Our target is single-stranded DNA-binding protein: MAMKTGSSVSGFIATDPQLTYVQQGVARFYARMGIEHYRREDDGTFTQLEPSFHNLVVYRKTAEHAAEAFEKGDRFVADGYVREYTYDRDGHQHGGEEFVARKIGHDAARSTYTVDRTPQSEGLTQEQVTAQRAQAFEAPERPAQQPETVAMGQ

Our starting design is a 74-residue minibinder: GLYYFISQYFSESLAKMMLKALISFFEENPSLGMDEERVKRFIESFRKNLKQAEDMDDEDIELHFYDQIDRYFQ

Structure prediction before any mutation:
């Protein structure tokens, strides 16, 4: 099976993120993002150009996690797609362009951060998580972080 | 009806979900009233927007429909 690839964007969060809920209880994370641009000079150095600014949107559970994980100024990499839209409401044209991220993470080349490796419980008790790990005890050569806490702060 | 109108452009599965979302929205917002012609214009506007997106699957379309109801009617 061939390696599947997609579209990505990297940049920084340019406004305070907003978390809202749309129809059917779907969470929506919104922020402006900045994308930095560079020009390579004849001597091999780079000149930073003015950033461009765009809409960044995330949906569902990823939006809730992103709202907890990202602040204005944070650097990120996201996988997703560009969506353009227009509509006419009460005689007024509305619309824009947005990057819809299916996945978003901190940019390790641009930021220092720590990772909470506590397994995220999906309704499992500590005993159930431990049992799950015992079943997969052919597990990785590195020790897995034991789920002694159920901190949902991932 | 609206189901037949929606199903001209979308799969039966999507059309059912879209109609359900519209009904739920107007039940939760009774002061707005469910005007059939305004809803048809919304559906056509939404369809035009989808032709500009290249990598959306049915699940993505559903998410954007839920979001665009809020943008259009409120």
């Amino acid at each position: 099976m061939a390696m599947k690839t997609g579209s990505s964007v990297s940049g920084f969060i340019a406004t305070d993120p907003q978390l809202t809920y749309v129809q059917q209880g779907v969470a929506r994370f919104y922020a402006r993002m900045g994308i930095e641009h560079y020009r390579r000079e004849d001597d091999g150095t780079f000149t930073q150009l003015e950033p461009s600014f765009h809409n960044l949107v995330v949906y569902r559970k990823t939006a809730e996690h992103a709202a907890e994980a990202f602040e204005k100024g944070d650097r990120f990499v996201a996988d997703g797609y560009v969506r353009e839209y227009t509509y006419d409401r009460d005689g007024h044209q509305h619309g824009g362009e947005e990057f819809v991220a299916r996945k978003i993470g901190h940019d390790a080349a641009r930021s220092t951060y720590t990772v909470d490796r506590t397994p995220q419980s999906e309704g499992l008790t500590q005993e159930q998580v431990t049992a799950q790990r015992a079943q997969a005890f052919e597990a990785p050569e590195r020790p897995a972080q034991q789920p002694e806490t159920v901190a949902m702060g991932q | 009806g609206l189901y037949y109108f929606i199903s001209q452009y979308f799969s039966e599965s999507l059309a059912k979900m879209m109609l359900k979302a519209l009904i739920s929205f107007f039940e939760e917002n009774p002061s707005l009233g469910m005007d059939e012609e305004r809803v048809k214009r919304f559906i056509e506007s939404f369809r035009k927007n989808l032709k500009q997106a290249e990598d959306m699957d049915d699940e993505d379309i559903e998410l954007h429909f839920y979001d665009q109801i809020d943008r259009y009617f409120q």

The site lies mostly on the target's strands, where tyrosines Y59, Y81, Y85 and Y87 mingle with arginines R28, R83 and R102. The binder lays its fourth helix across this surface, while its second helix reaches target Q23 and its third meets T86. All the structures and binding effects we discuss are computed, not measured, and may be mistaken.

## Mutant 1: A21V

We begin in the binder's second helix, where A21 just grazes target Q24. With valine there, the design is predicted to bind more tightly. V21 packs against Q24, so its extra methyl groups probably fill a small gap. This mutant becomes the current lead.

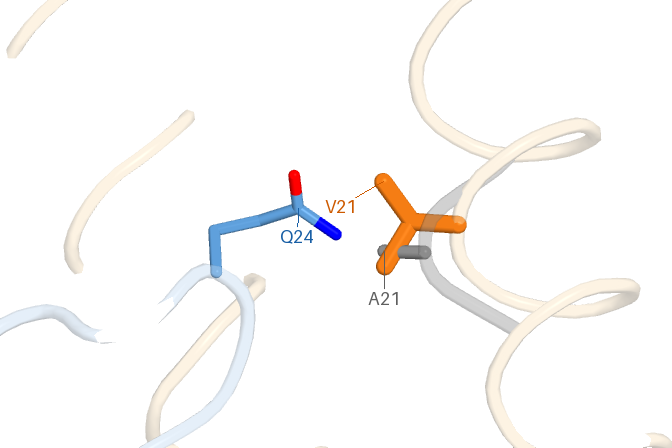
A21V beside target Q24, with the old side chain gray, the new one orange and the target's residues blue. In every panel, a dashed line is a polar contact in that particular model; the text follows the consensus of the predictions, so the two can differ.

## Mutant 2: H64F

Binder H64, in the fourth helix, rests against target Y59, Y81, R83 and V100 and hydrogen-bonds to Y81 and R83. Phenylalanine here is predicted to diminish binding sharply, leaving no reliable pose. Its ring cannot make those hydrogen bonds, which may matter in this setting. We keep the current lead.

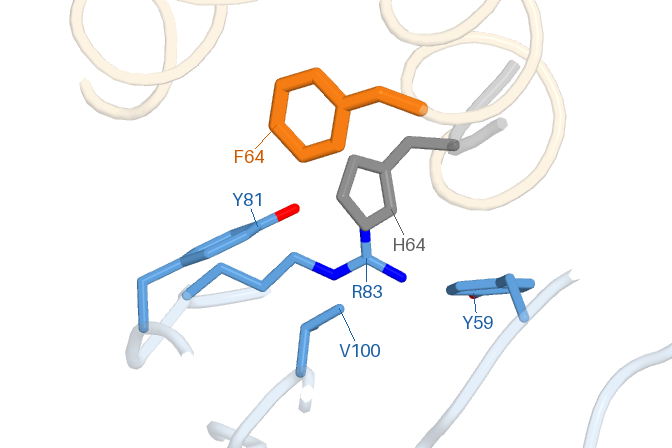
H64F with target Y59, Y81, R83 and V100.

## Mutant 3: D60S and L63F

On the same helix, D60 forms a salt bridge with target R102, and L63 lies against target Y59 and R60. Predicted affinity decreases steeply, and the binder's placement becomes uncertain. Lost charge or added bulk could be responsible, but we cannot separate them.

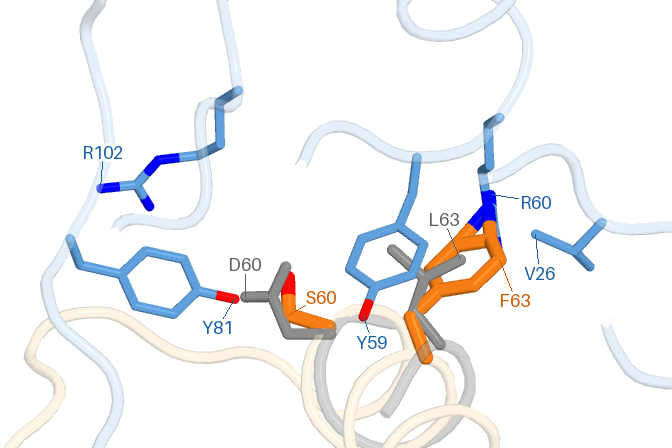
D60S and L63F with target V26, Y59, R60, Y81 and R102.

## Mutant 4: Y66K and D67P

Binder Y66 covers target Q23, Q24 and V26. Its neighbor D67 touches target V22, pairs with R28 and hydrogen-bonds to Y59. This mutant is predicted to bind far more weakly, with no credible pose. Proline removes the charge and tends to break helices, though the lysine may also contribute.

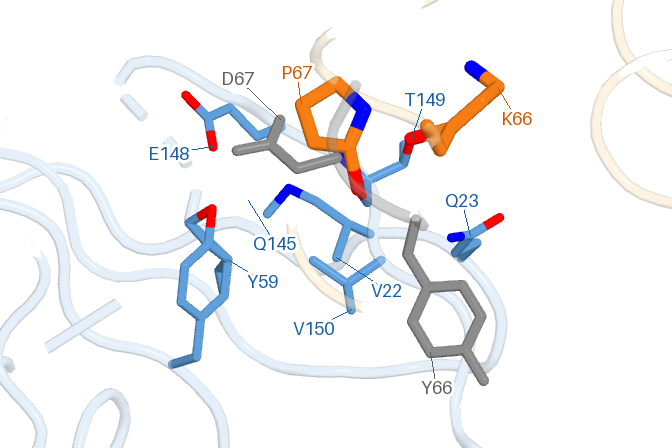
Y66K and D67P near target V22, Q23 and Y59.

## Mutant 5: N49Q and L63Y

N49, in the binder's third helix, touches target Y85 and hydrogen-bonds to the backbone of T86, while L63 meets target Y59 and R60. Together the substitutions are predicted to diminish binding. Yet both keep their partners, Q49 adds a hydrogen bond to T86, and Y63 reaches V26 and hydrogen-bonds to R60. The contacts do not explain the loss, and the current lead stays.

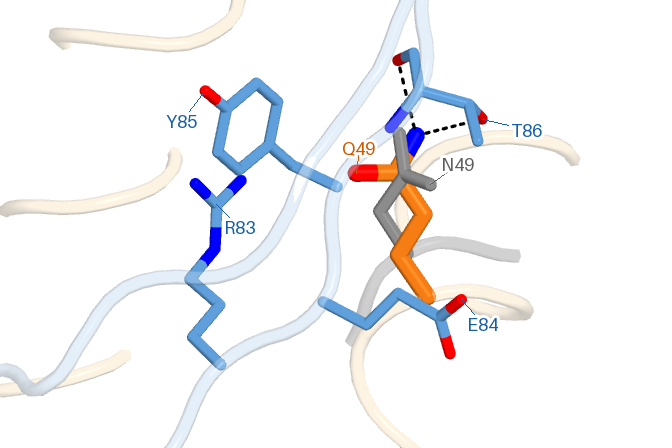
N49Q with target R83, E84, Y85 and T86.

## Mutant 6: K51W and Y66S

K51, in the third helix, has no lasting contact with the target, whereas Y66 lies over target Q23, Q24 and V26. We see a large decrease in predicted affinity and no dependable pose. Serine may be too small for that patch, or tryptophan may disturb the binder itself.

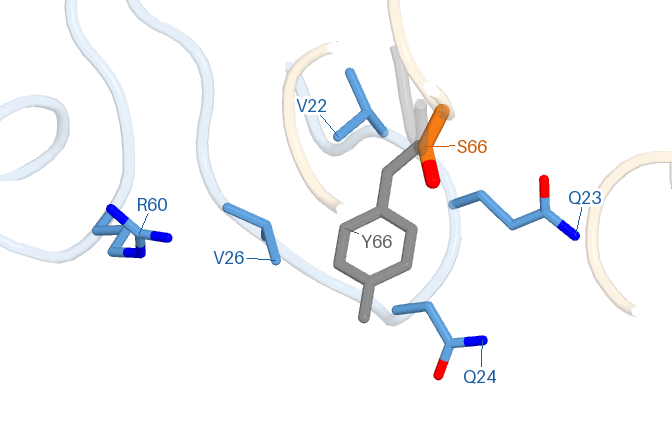
Y66S with target V22, Q23, Q24, V26 and R60.

## Mutant 7: E62D and L63I

Binder E62 only brushes target R60, and L63 sits against Y59 and R60. Predicted affinity hardly moves. I63 keeps leucine's partners, and D62 gains a salt bridge to R60 as binder E59 loses one. That looks like an even trade, and neither substitution is kept.

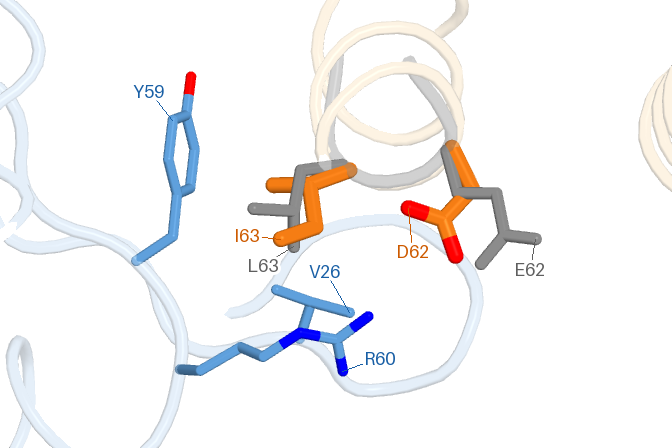
E62D and L63I with target V26, Y59 and R60.

## Mutant 8: Y66T and D67I

We return to Y66, on the target's Q23 patch, and D67, which engages target R28 and Y59. The mutant is predicted to bind much more weakly and finds no convincing pose. Isoleucine cannot supply aspartate's polar interactions, and both new residues branch close to the backbone, which may strain the helix.

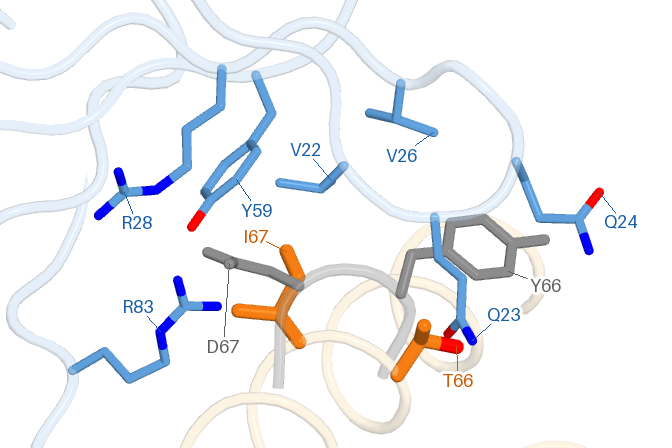
Y66T and D67I with target V22, Q23, Q24, V26, R28, Y59 and R83.

## Mutant 9: F46W and D67E

F46, in the third helix, makes glancing contact with target R83, while D67 holds R28 and Y59. Enlarging both is predicted to diminish binding greatly, and the pose is unresolved. Glutamate keeps the charge, so its extra length may be the trouble, but the tryptophan could equally disrupt the binder's packing.

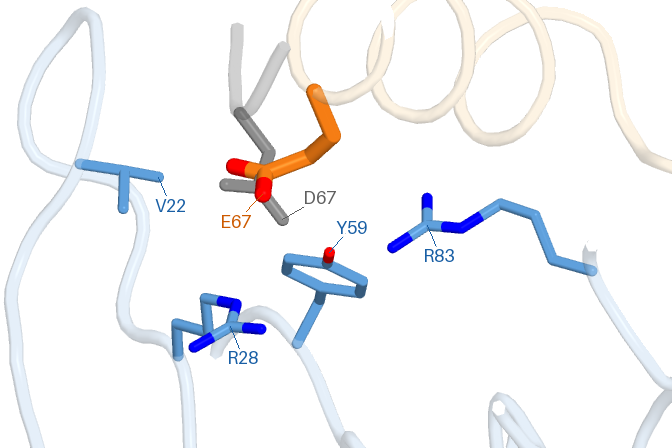
D67E with target V22, R28, Y59 and R83.

## Mutant 10: Y66L

Now Y66 alone changes, at its seat on target Q23, Q24 and V26. This mutant is predicted to bind about as tightly as the current lead. Leucine gives up V26 but still meets Q23 and Q24, with a new backbone hydrogen bond to Q23. The aromatic ring seems dispensable, though the current lead retains it.

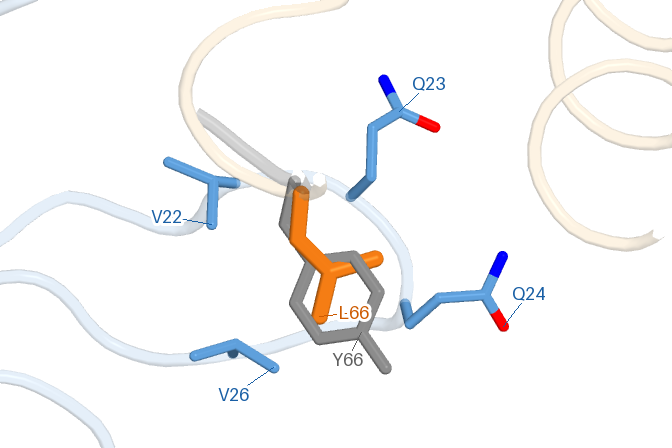
Y66L with target V22, Q23, Q24 and V26, the old binder laid onto the new pose.

## Mutant 11: D70G

Binder D70, late in the fourth helix, touches target V22 and hydrogen-bonds to Q23. With glycine, predicted affinity is essentially unchanged. Both contacts vanish, so they may be worth little, or a new salt bridge from binder R38 to target D88 may compensate. We keep D70.

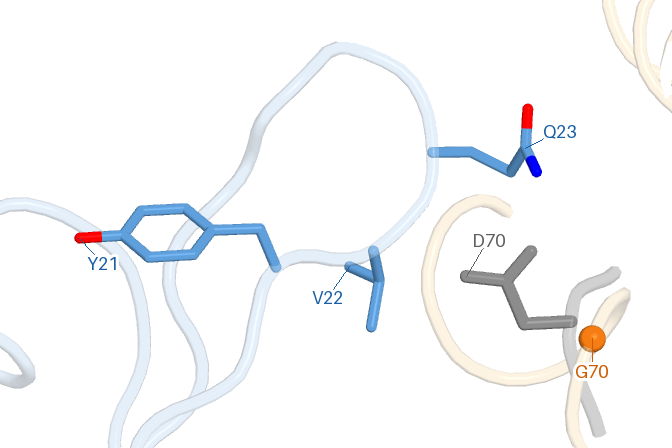
D70G with target Y21, V22 and Q23.

## Mutant 12: Q68N

Q68 offers a hydrogen bond from the fourth helix to target R83. Shortened to asparagine, it gives a design predicted to bind more weakly. The hydrogen bond survives, so the contacts leave this unexplained; asparagine's poorer fit in helices is one possibility. Glutamine stays.

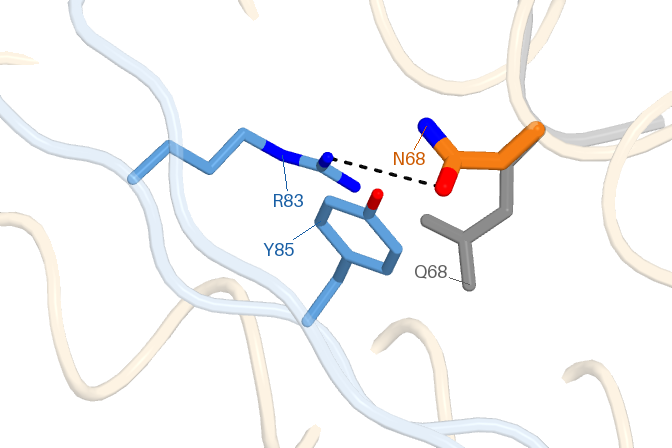
Q68N with target R83 and Y85.

## Mutant 13: E54K

E54 sits in a binder loop without a persistent target partner. Reversing its charge leaves predicted affinity about level. Lysine finds no partner either, which probably explains the indifference, and we leave it behind.

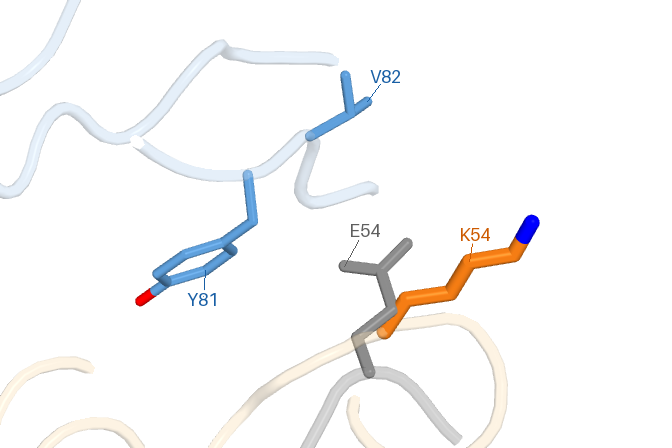
E54K near target Y81 and V82.

## Mutant 14: D67V

Here only D67 changes, the residue that lies against target V22 and bonds to R28 and Y59. Predicted affinity decreases drastically, with no trustworthy pose. This time the effect belongs to one position. Since mutants with proline, isoleucine and glutamate also fare badly, the site likely favors a carboxylate on a short side chain.

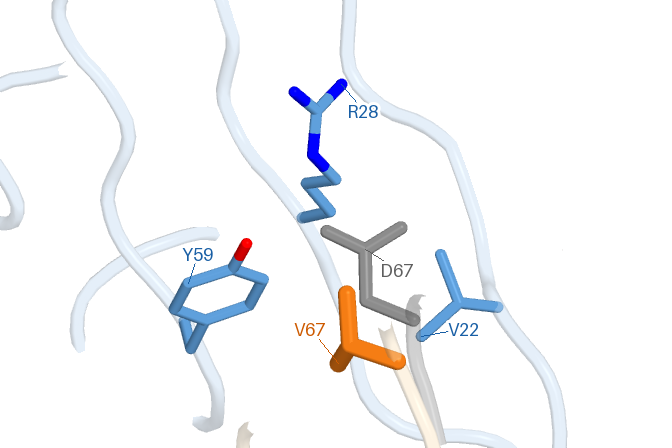
D67V with target V22, R28 and Y59.

## Mutant 15: H64F and Y66L

We combine two familiar substitutions, replacing H64, which hydrogen-bonds to target Y81 and R83, and Y66, which covers Q23, Q24 and V26. The pair is predicted to boost binding and becomes the current lead.

F64 leaves histidine's spot by target Y59, Y81 and V100 to lie against R83 and Y85, while L66 keeps tyrosine's partners. Binder D67 gains a salt bridge to target R83, and E62 gains one to R60. Alone, H64F is strongly unfavorable and Y66L neutral, so the gain depends on the combination. Perhaps the smaller leucine lets the helix settle where phenylalanine fits.

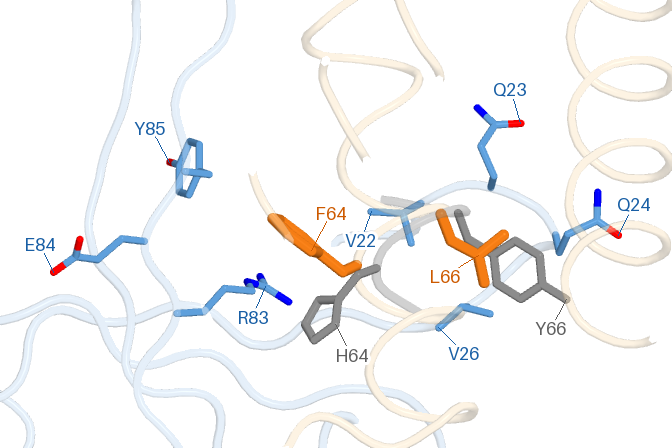
H64F and Y66L with target V22, Q23, Q24, V26, R83, E84 and Y85.

## Mutant 16: V21A and N49Q

Binder V21 now contacts target Q23 and Q24, and N49 still meets Y85 and the T86 backbone. The mutant is predicted to bind about as well as the current lead. A21 retains Q24, and Q49 preserves the backbone hydrogen bond while packing against T86. Valine may matter less here, or the effects may cancel. The result also casts suspicion on L63Y in mutant 5, although the background differs. We adopt neither substitution.

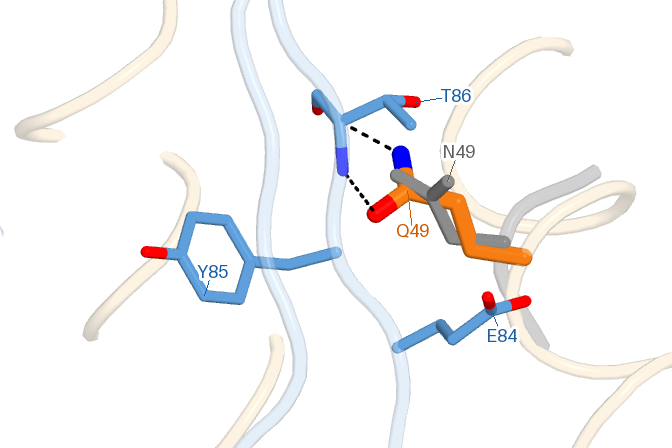
N49Q with target E84, Y85 and T86.

## Mutant 17: K51E and A53N

Neither K51 in the third helix nor A53 in the following loop touches the target consistently. With both changed, predicted affinity increases, and we carry both forward. N53 leans on target R83 and hydrogen-bonds to the backbone of E84, while binder Q68 picks up the T86 backbone. Asparagine is the likelier contributor, but E51, though it makes no steady contact, could help through its charge near this arginine-rich surface.

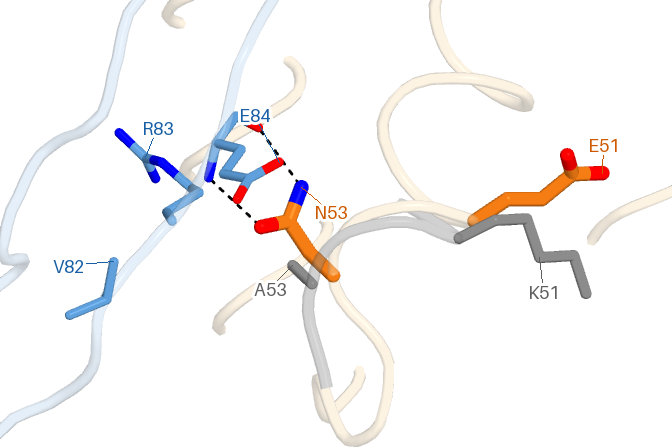
K51E and A53N near target V82, R83 and E84.

## What this target wants

The best design is mutant 17, carrying A21V, K51E, A53N, H64F and Y66L: GLYYFISQYFSESLAKMMLKVLISFFEENPSLGMDEERVKRFIESFRKNLEQNEDMDDEDIELFFLDQIDRYFQ

It is predicted to bind far more tightly than the start, with a confidently modelled interface.

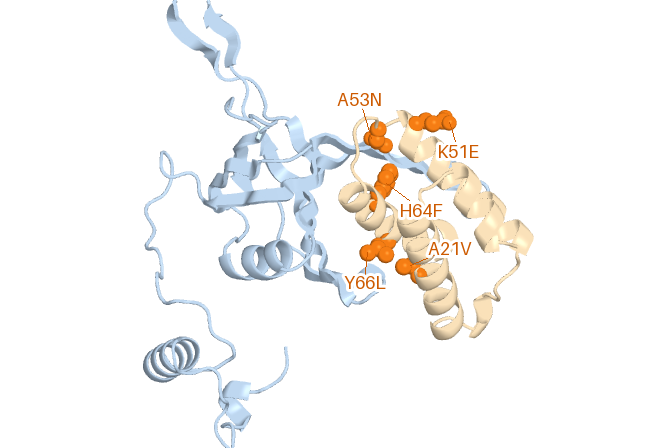
The final complex, with the target pale blue, the binder pale orange and side chains that differ from the start as orange spheres.

The predictions favor a fourth helix that presents acids to the target's arginines and nonpolar groups to its tyrosines. The clearest need is aspartate at binder position 67, facing target R28, R83 and Y59. Binder D60 pairs with target R102, and E59 and E62 with R60, though their separate contributions are untested. Position 63 suits leucine or isoleucine, and phenylalanine at 64 is favored when leucine occupies 66.

Around that core, the predictions favor a small nonpolar residue at binder 21, against target Q24, and amides at 49, 53 and 68 that reach the target's backbone at E84 and T86. Positions 54 and 70 appear tolerant. They argue against replacing D67, shortening Q68, or introducing F64 while Y66 remains. Aromatics at 63 and lysine, serine or threonine at 66 also look risky, although each appears only alongside another substitution.